# Shaping a minibinder against a DUF4376 domain

The target, from a DUF4376 domain-containing protein of Bacteroidales: MNKAIYTERKTLVKYDDNRYMAYLNEEVIEDYVPEVRDGEEAPEPVTGYAYTGTEPDGGTLIASGDMSRDSLINGIIRSRYSQTEEDAIKTHQIELFKNPDIAKAGDYEAEWEAFNAFRTEAIATVDRWLE

The starting binder, 94 residues long: SDEEVEAVLQLIADMIATGEERIEMVEDSDLSEETKEARIAALEDFIEEAEELLAELEELVESGDDGDSEVEDAAEDAETKLFNLQQKVVKAMQ

In silico complex, binder last:
Amino acid sequence: MNKAIYTERKTLVKYDDNRYMAYLNEEVIEDYVPEVRDGEEAPEPVTGYAYTGTEPDGGTLIASGDMSRDSLINGIIRSRYSQTEEDAIKTHQIELFKNPDIAKAGDYEAEWEAFNAFRTEAIATVDRWLE
Amino acid sequence: SDEEVEAVLQLIADMIATGEERIEMVEDSDLSEETKEARIAALEDFIEEAEELLAELEELVESGDDGDSEVEDAAEDAETKLFNLQQKVVKAMQ
Repeated sequence: MNKAIYTERKTLVKYDDNRYMAYLNEEVIEDYVPEVRDGEEAPEPVTGYAYTGTEPDGGTLIASGDMSRDSLINGIIRSRYSQTEEDAIKTHQIELFKNPDIAKAGDYEAEWEAFNAFRTEAIATVDRWLE
Repeated sequence: SDEEVEAVLQLIADMIATGEERIEMVEDSDLSEETKEARIAALEDFIEEAEELLAELEELVESGDDGDSEVEDAAEDAETKLFNLQQKVVKAMQ
């Protein structure tokens, strides 16, 4: 994972016909001082926006053919979870409800919590982009 | 898709039925009366909330057109809520 800090908010940039570079995991840095070249004065602190992703610039490539809400959300989810992984997590929830005392109960609870948090954040991110 | 929405409706119905079955198992168990009452109360709360989710989603399906994205979004939200409700119950049963 790579983290990069910018002085302006980034959202997404079309990468090719089927992909966007998405800027995810935003962290706001209130007193960010950009690095300067030797011999230059340090600038005044500004608001920085950090992104963490798979790409060197802090972005993450997501599969989406367009900018529709559902396509972008799915693209973000698929960048971390395959459809098969999502289906398994949900099947484990059904199994857990039927048999709460299974040995893997804690693992199944944790994986649902992680998936649900990721999906919730993906939705919130796309909704902010499309405001 | 209509198939995805129907799958969620069936899932909610199936988990309501499972919750009712779990109540019977608790009633027949060797647990203390205090523990039985607490577990049955948690399961009854789950069933009540799941029945509300089912009724709300069924009403949206009835009023919506085939392939309506609003209905599909509501189905996904209901599924998430159902699993979050189920987590609370599972912790009470452990």

The site is mostly helical. The target offers a hydrophobic patch at I94, L96 and F97, a nearby W112, and charged residues including K90, E109 and R119. The binder's third helix makes most of the contacts, with support from the first two. Changes always refer to binder positions. All structures and outcomes here are computed, and none is measured.

## 1. Positions 89 and 91

V to A at position 89 and K to A at position 91 make the modelled interaction much weaker than the start. Binder V89 rests against target F97, which alanine hardly reaches, while binder K91 has only a glancing contact with target E109 to lose. Poorer coverage of the aromatic ring is the likelier cause, though neither change is tested alone.

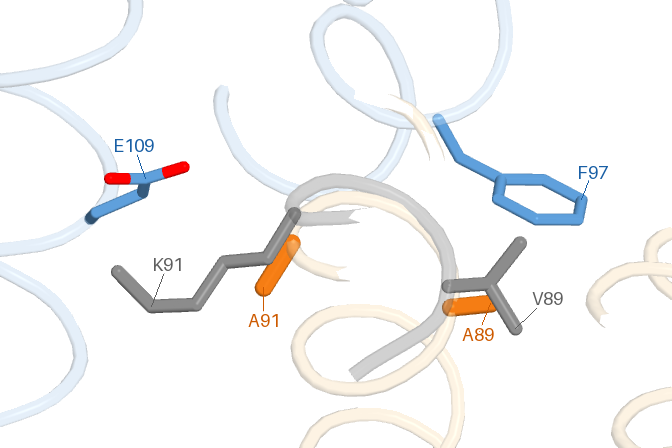
V to A at 89 and K to A at 91 near target F97 and E109, with old side chains gray, new ones orange and target residues blue. The close-ups each come from a single predicted structure, whose polar contacts are dashed; some don't hold up in repeat predictions, and the text doesn't count them.

## 2. Positions 83 and 89

With F to M at position 83 and V to G at position 89, the modelled interaction again gets far weaker. Methionine keeps phenylalanine's contacts with target K90, Q93 and W112. Glycine, however, leaves target F97 and may destabilize the helix, and binder Q94 loses its hydrogen bond to target E109. Both pairs that shrink position 89 fare badly, suggesting that its bulk matters.

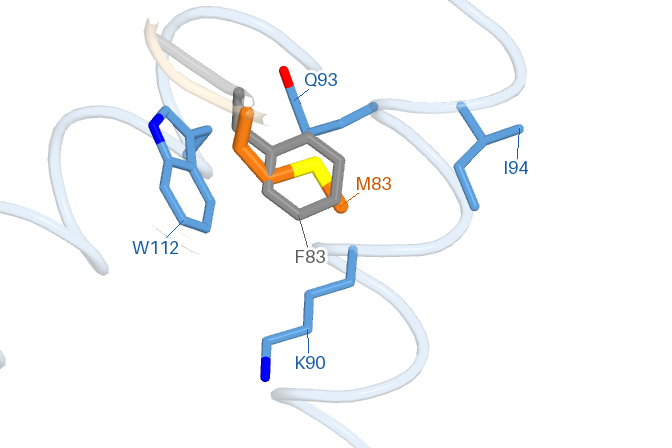
F to M at 83, with target K90, Q93, I94 and W112.

## 3. Positions 77 and 86

D to E at position 77 and Q to I at position 86 give a stronger modelled interaction, and this pair becomes the running best. Isoleucine gives up glutamine's hydrogen bond to the backbone of target Q93 but stays against target F97. Position 77 loses its salt bridge to target R119, while binder T80 settles against that arginine. A nonpolar neighbour plausibly suits F97 better, but the credit belongs to the pair.

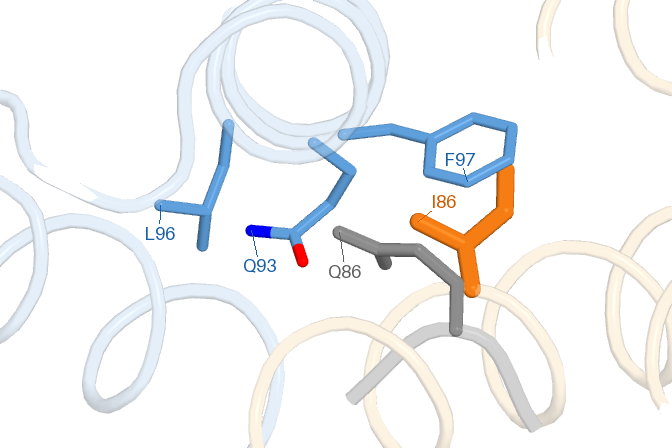
Q to I at 86, with target Q93, L96 and F97.

## 4. Positions 86 and 87

Changing I to Y at position 86 and Q to A at position 87 leaves the modelled interaction much weaker, and the binder cannot be placed reliably. In the running best, binder I86 meets target F97, and binder Q87 touches target E113 and hydrogen-bonds to the backbone of target E109. Tyrosine may be too large, or the glutamine may be missed; there are no dependable new contacts to judge by.

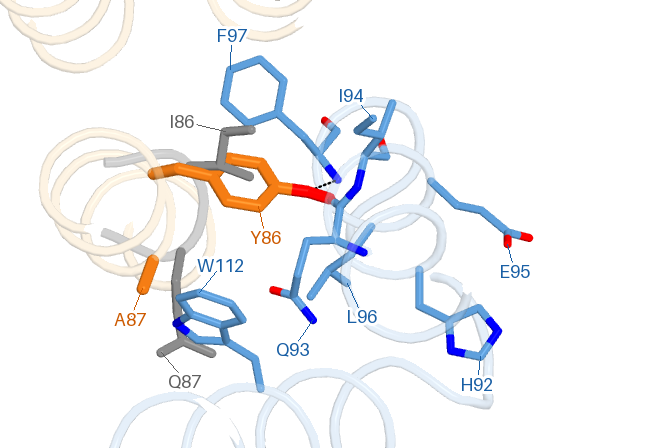
I to Y at 86 and Q to A at 87, with target H92 through F97 and W112.

## 5. Position 94

Q to R at position 94 leaves the modelled interaction essentially unchanged. In the binder's terminal loop, glutamine hydrogen-bonds to target E109 and the backbone of target P100. Arginine instead forms a salt bridge with E109 and leans on target P100 and A105. The exchange appears even, and glutamine stays.

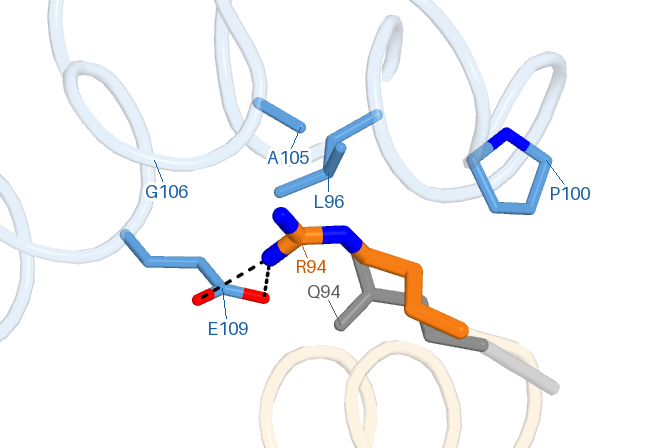
Q to R at 94, with target P100, A105 and E109.

## 6. Positions 15 and 94

The modelled interaction gets far weaker with M to K at position 15 and Q to H at position 94. Binder M15, in the first helix, covers target I94 and F97; lysine retains only F97 and brings a charge to the hydrophobic patch. Histidine keeps the hydrogen bond to target E109 but loses the one to target P100. Binder V90 also leaves target F97. Disruption of the patch seems likely, although histidine may contribute.

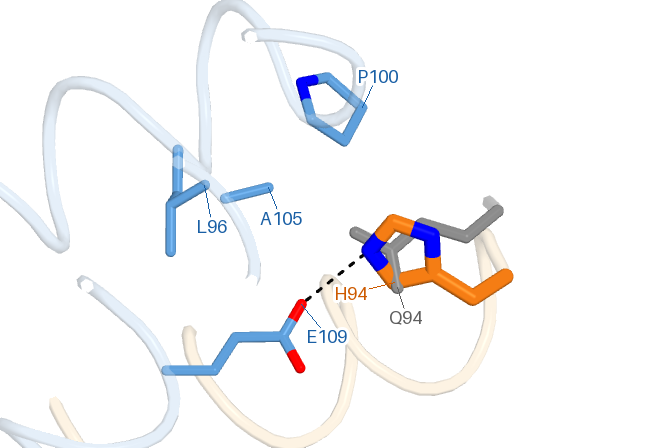
Q to H at 94, with target L96, P100, A105 and E109.

## 7. Positions 69 and 94

S to H at position 69 and Q to K at position 94 hold the modelled interaction about level, and neither is kept. Position 69 makes no lasting target contact in either form. Lysine replaces glutamine's two hydrogen bonds with a salt bridge to target E109. As with arginine, pairing charges here brings no evident gain, perhaps because water competes for them.

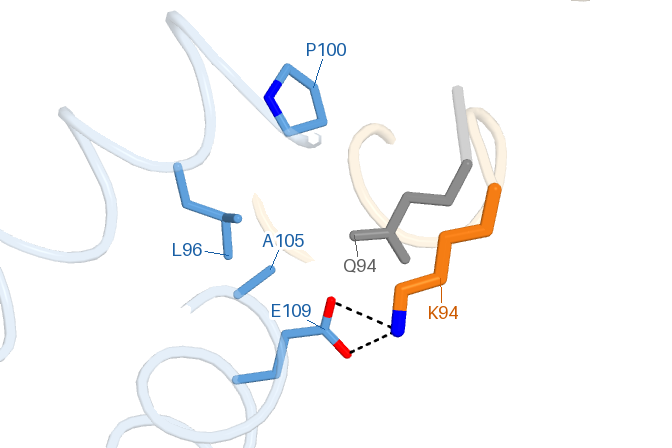
Q to K at 94, with target L96, P100, A105 and E109.

## 8. Position 80

T to Y at position 80 makes the modelled interaction stronger and joins the running best. Threonine touches and hydrogen-bonds to target R119 alone. Tyrosine reaches target E86, K90, F115 and R119, with a hydrogen bond to E86. Its ring probably suits both the aromatic F115 and the hydrocarbon stems of the charged residues. This single change gains even though binder Q87 loses its hydrogen bond to the backbone of target E109.

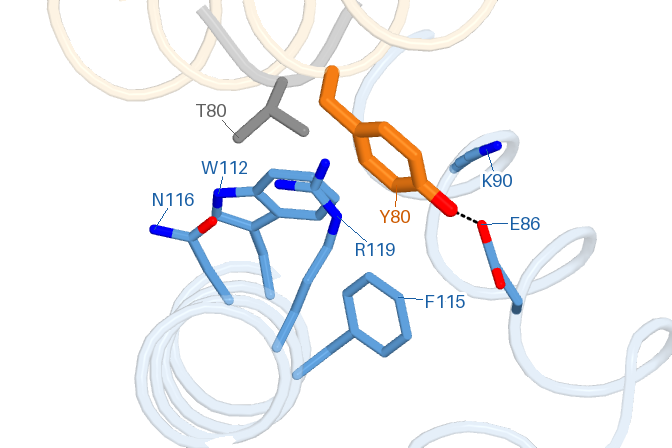
T to Y at 80, with target E86, K90, F115 and R119.

## 9. Positions 43 and 87

After L to M at position 43 and Q to R at position 87, the modelled interaction is about the same, so the running best stands. Methionine reaches target F97, which leucine only grazes. Arginine stays against target W112 and swaps a hydrogen bond with target E113 for a salt bridge with target E109. Meanwhile, binder K91 loses its salt bridge to E113, so gains and losses may cancel.

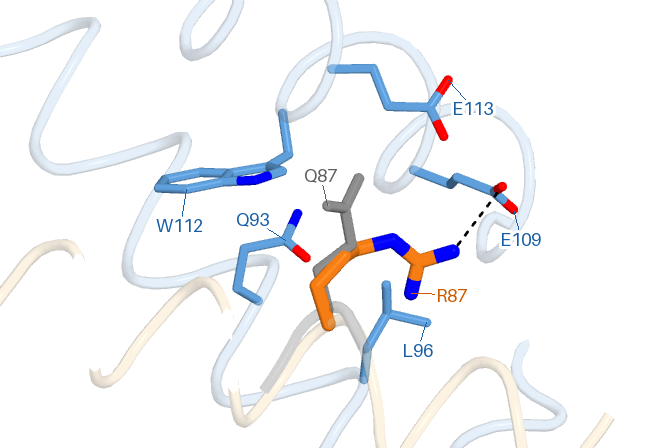
Q to R at 87, with target E109, W112 and E113.

## 10. Positions 80 and 83

Y to W at position 80 and F to W at position 83 produce no clear shift in the modelled interaction and are set aside. Binder W80 gains target W112 but loses the hydrogen bond to target E86. Binder W83 meets the same target residues as phenylalanine: K90, Q93, I94 and W112. Binder N84 loses its hydrogen bonds to target W112 and N116. Larger rings apparently fit, at some cost in polar contacts.

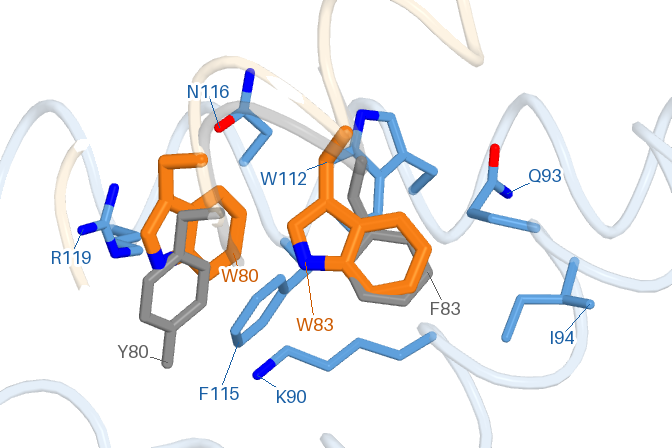
Y to W at 80 and F to W at 83, with target K90, W112, F115 and R119.

## 11. Positions 11 and 46

A much weaker modelled interaction follows L to A at position 11 and F to R at position 46. Binder L11 only brushes target I94, and alanine falls short of it. Binder F46, in the second helix, lies against target F97, a contact arginine does not keep. Binder M15 and V90 also lose target I94 and F97, respectively. Removing two hydrophobic side chains may loosen both the interface and the binder's own core.

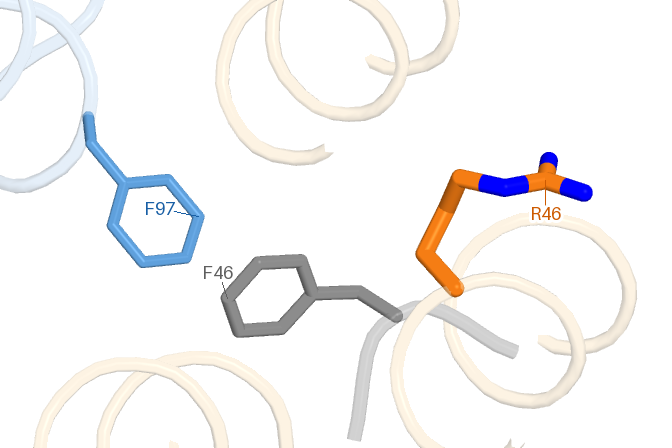
F to R at 46, with target F97.

## 12. Positions 73 and 83

With D to E at position 73 and F to Y at position 83, the modelled interaction holds steady, and neither change is carried forward. Glutamate, like aspartate, leaves a negative charge near target D70. Tyrosine retains the contacts with target K90, Q93, I94 and W112. Both changes largely preserve the local chemistry, which fits the outcome.

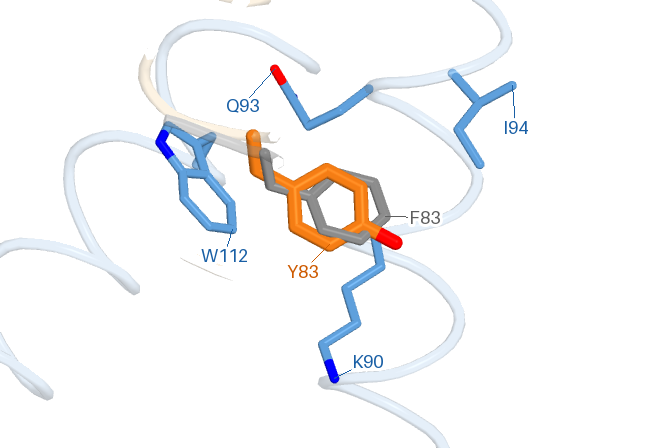
F to Y at 83, with target K90, Q93, I94 and W112.

## 13. Positions 46 and 79

F to Q at position 46 and E to L at position 79 make the modelled interaction far weaker. Glutamine loses target F97, as does binder V89. Leucine gives up glutamate's salt bridge to target K90 and finds no other partner. Either loss could matter, but this second setback with a polar residue at 46 suggests that the position needs hydrophobic character.

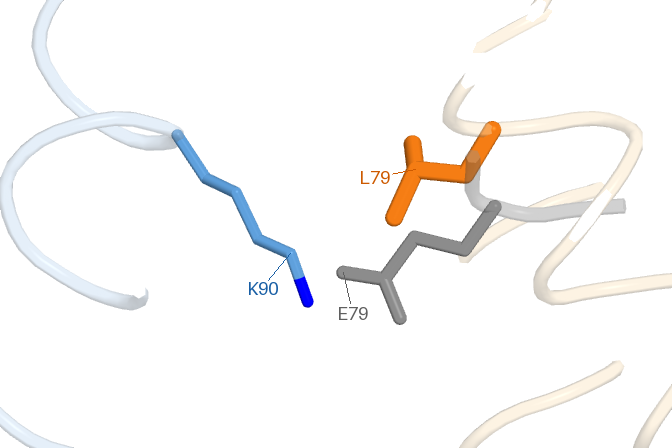
E to L at 79, with target K90.

## 14. Positions 46 and 73

The modelled interaction hardly moves with F to L at position 46 and D to Q at position 73, and the running best remains. Leucine keeps the contact with target F97, so a ring may be unnecessary at 46. Glutamine replaces the like-charge pairing with a hydrogen bond to target D70. Any benefit may be offset by binder V90 slipping off target F97.

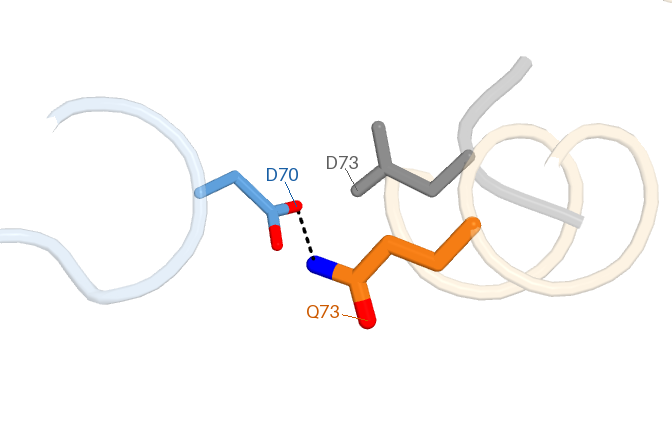
D to Q at 73, with target D70.

## 15. Positions 73 and 86

Together, D to S at position 73 and I to M at position 86 make the modelled interaction stronger and enter the running best. Serine removes the negative charge near target D70 and hydrogen-bonds to it. Flexible methionine spans target I94 and F97, where isoleucine meets only F97. Since neutralizing 73 brings no net gain in step 14, the wider hydrophobic contact may matter more, but the effects are not separated.

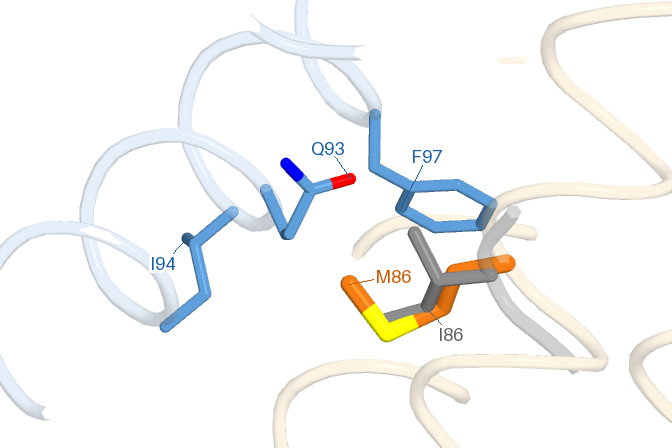
I to M at 86, with target Q93, I94 and F97.

## 16. Positions 25 and 93

M to K at position 25 and M to Y at position 93 leave the modelled interaction much as it is, and neither is kept. Position 25 stays clear of the target, and tyrosine rests against target P100 just as methionine does. Binder T18 gains target K98 while binder V90 loses target F97, seemingly an even trade.

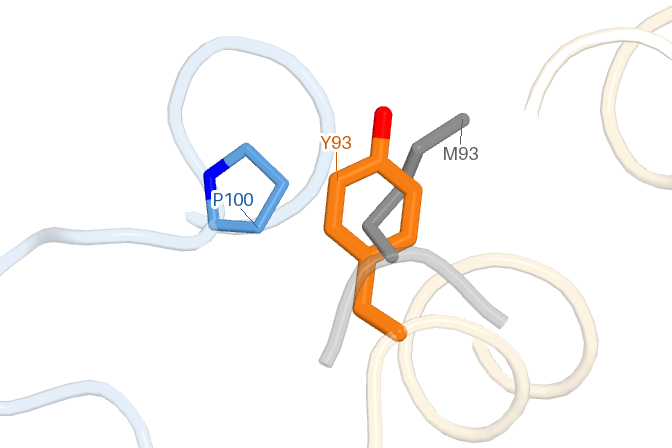
M to Y at 93, with target P100.

## What this target wants

The best design comes from step 15 and carries S73, E77, Y80 and M86. Its modelled interaction is much stronger than the start's, and its interface is predicted with confidence.

Its sequence: SDEEVEAVLQLIADMIATGEERIEMVEDSDLSEETKEARIAALEDFIEEAEELLAELEELVESGDDGDSEVESAAEEAEYKLFNLMQKVVKAMQ

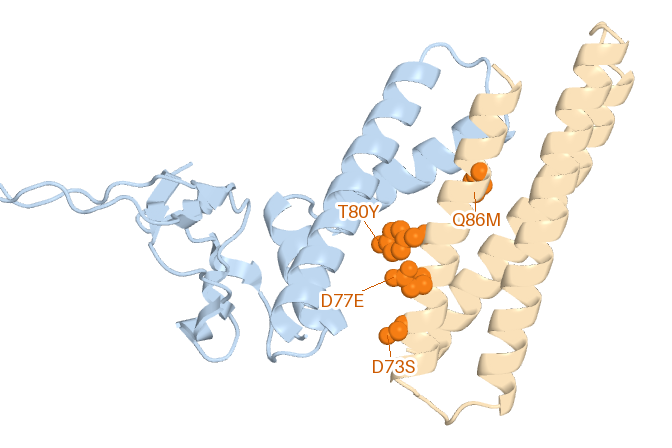
The final complex, with the target pale blue, the binder pale orange and side chains that differ from the start as orange spheres.

The predictions favor a hydrophobic cover over target I94 and F97, supplied by binder M15, F46, M86, V89 and V90, with leucine apparently acceptable at 46. They also favor aromatic residues at binder positions 80 and 83. Tyrosine at 80, bridging target E86, K90, F115 and R119, is the one gain traced to a single change.

Around this centre, the favored design keeps polar partners: binder S73 with target D70, binder E77 with target R119, binder E79 with target K90, and binder N84 with target W112. Binder position 94 accepts glutamine, arginine or lysine opposite target E109.

The predictions disfavor shrinking binder position 89, putting polar or charged residues at 15 or 46, and combining tyrosine at 86 with alanine at 87. Each warning rests on paired changes, but together they point to keeping target F97 snugly surrounded by nonpolar side chains.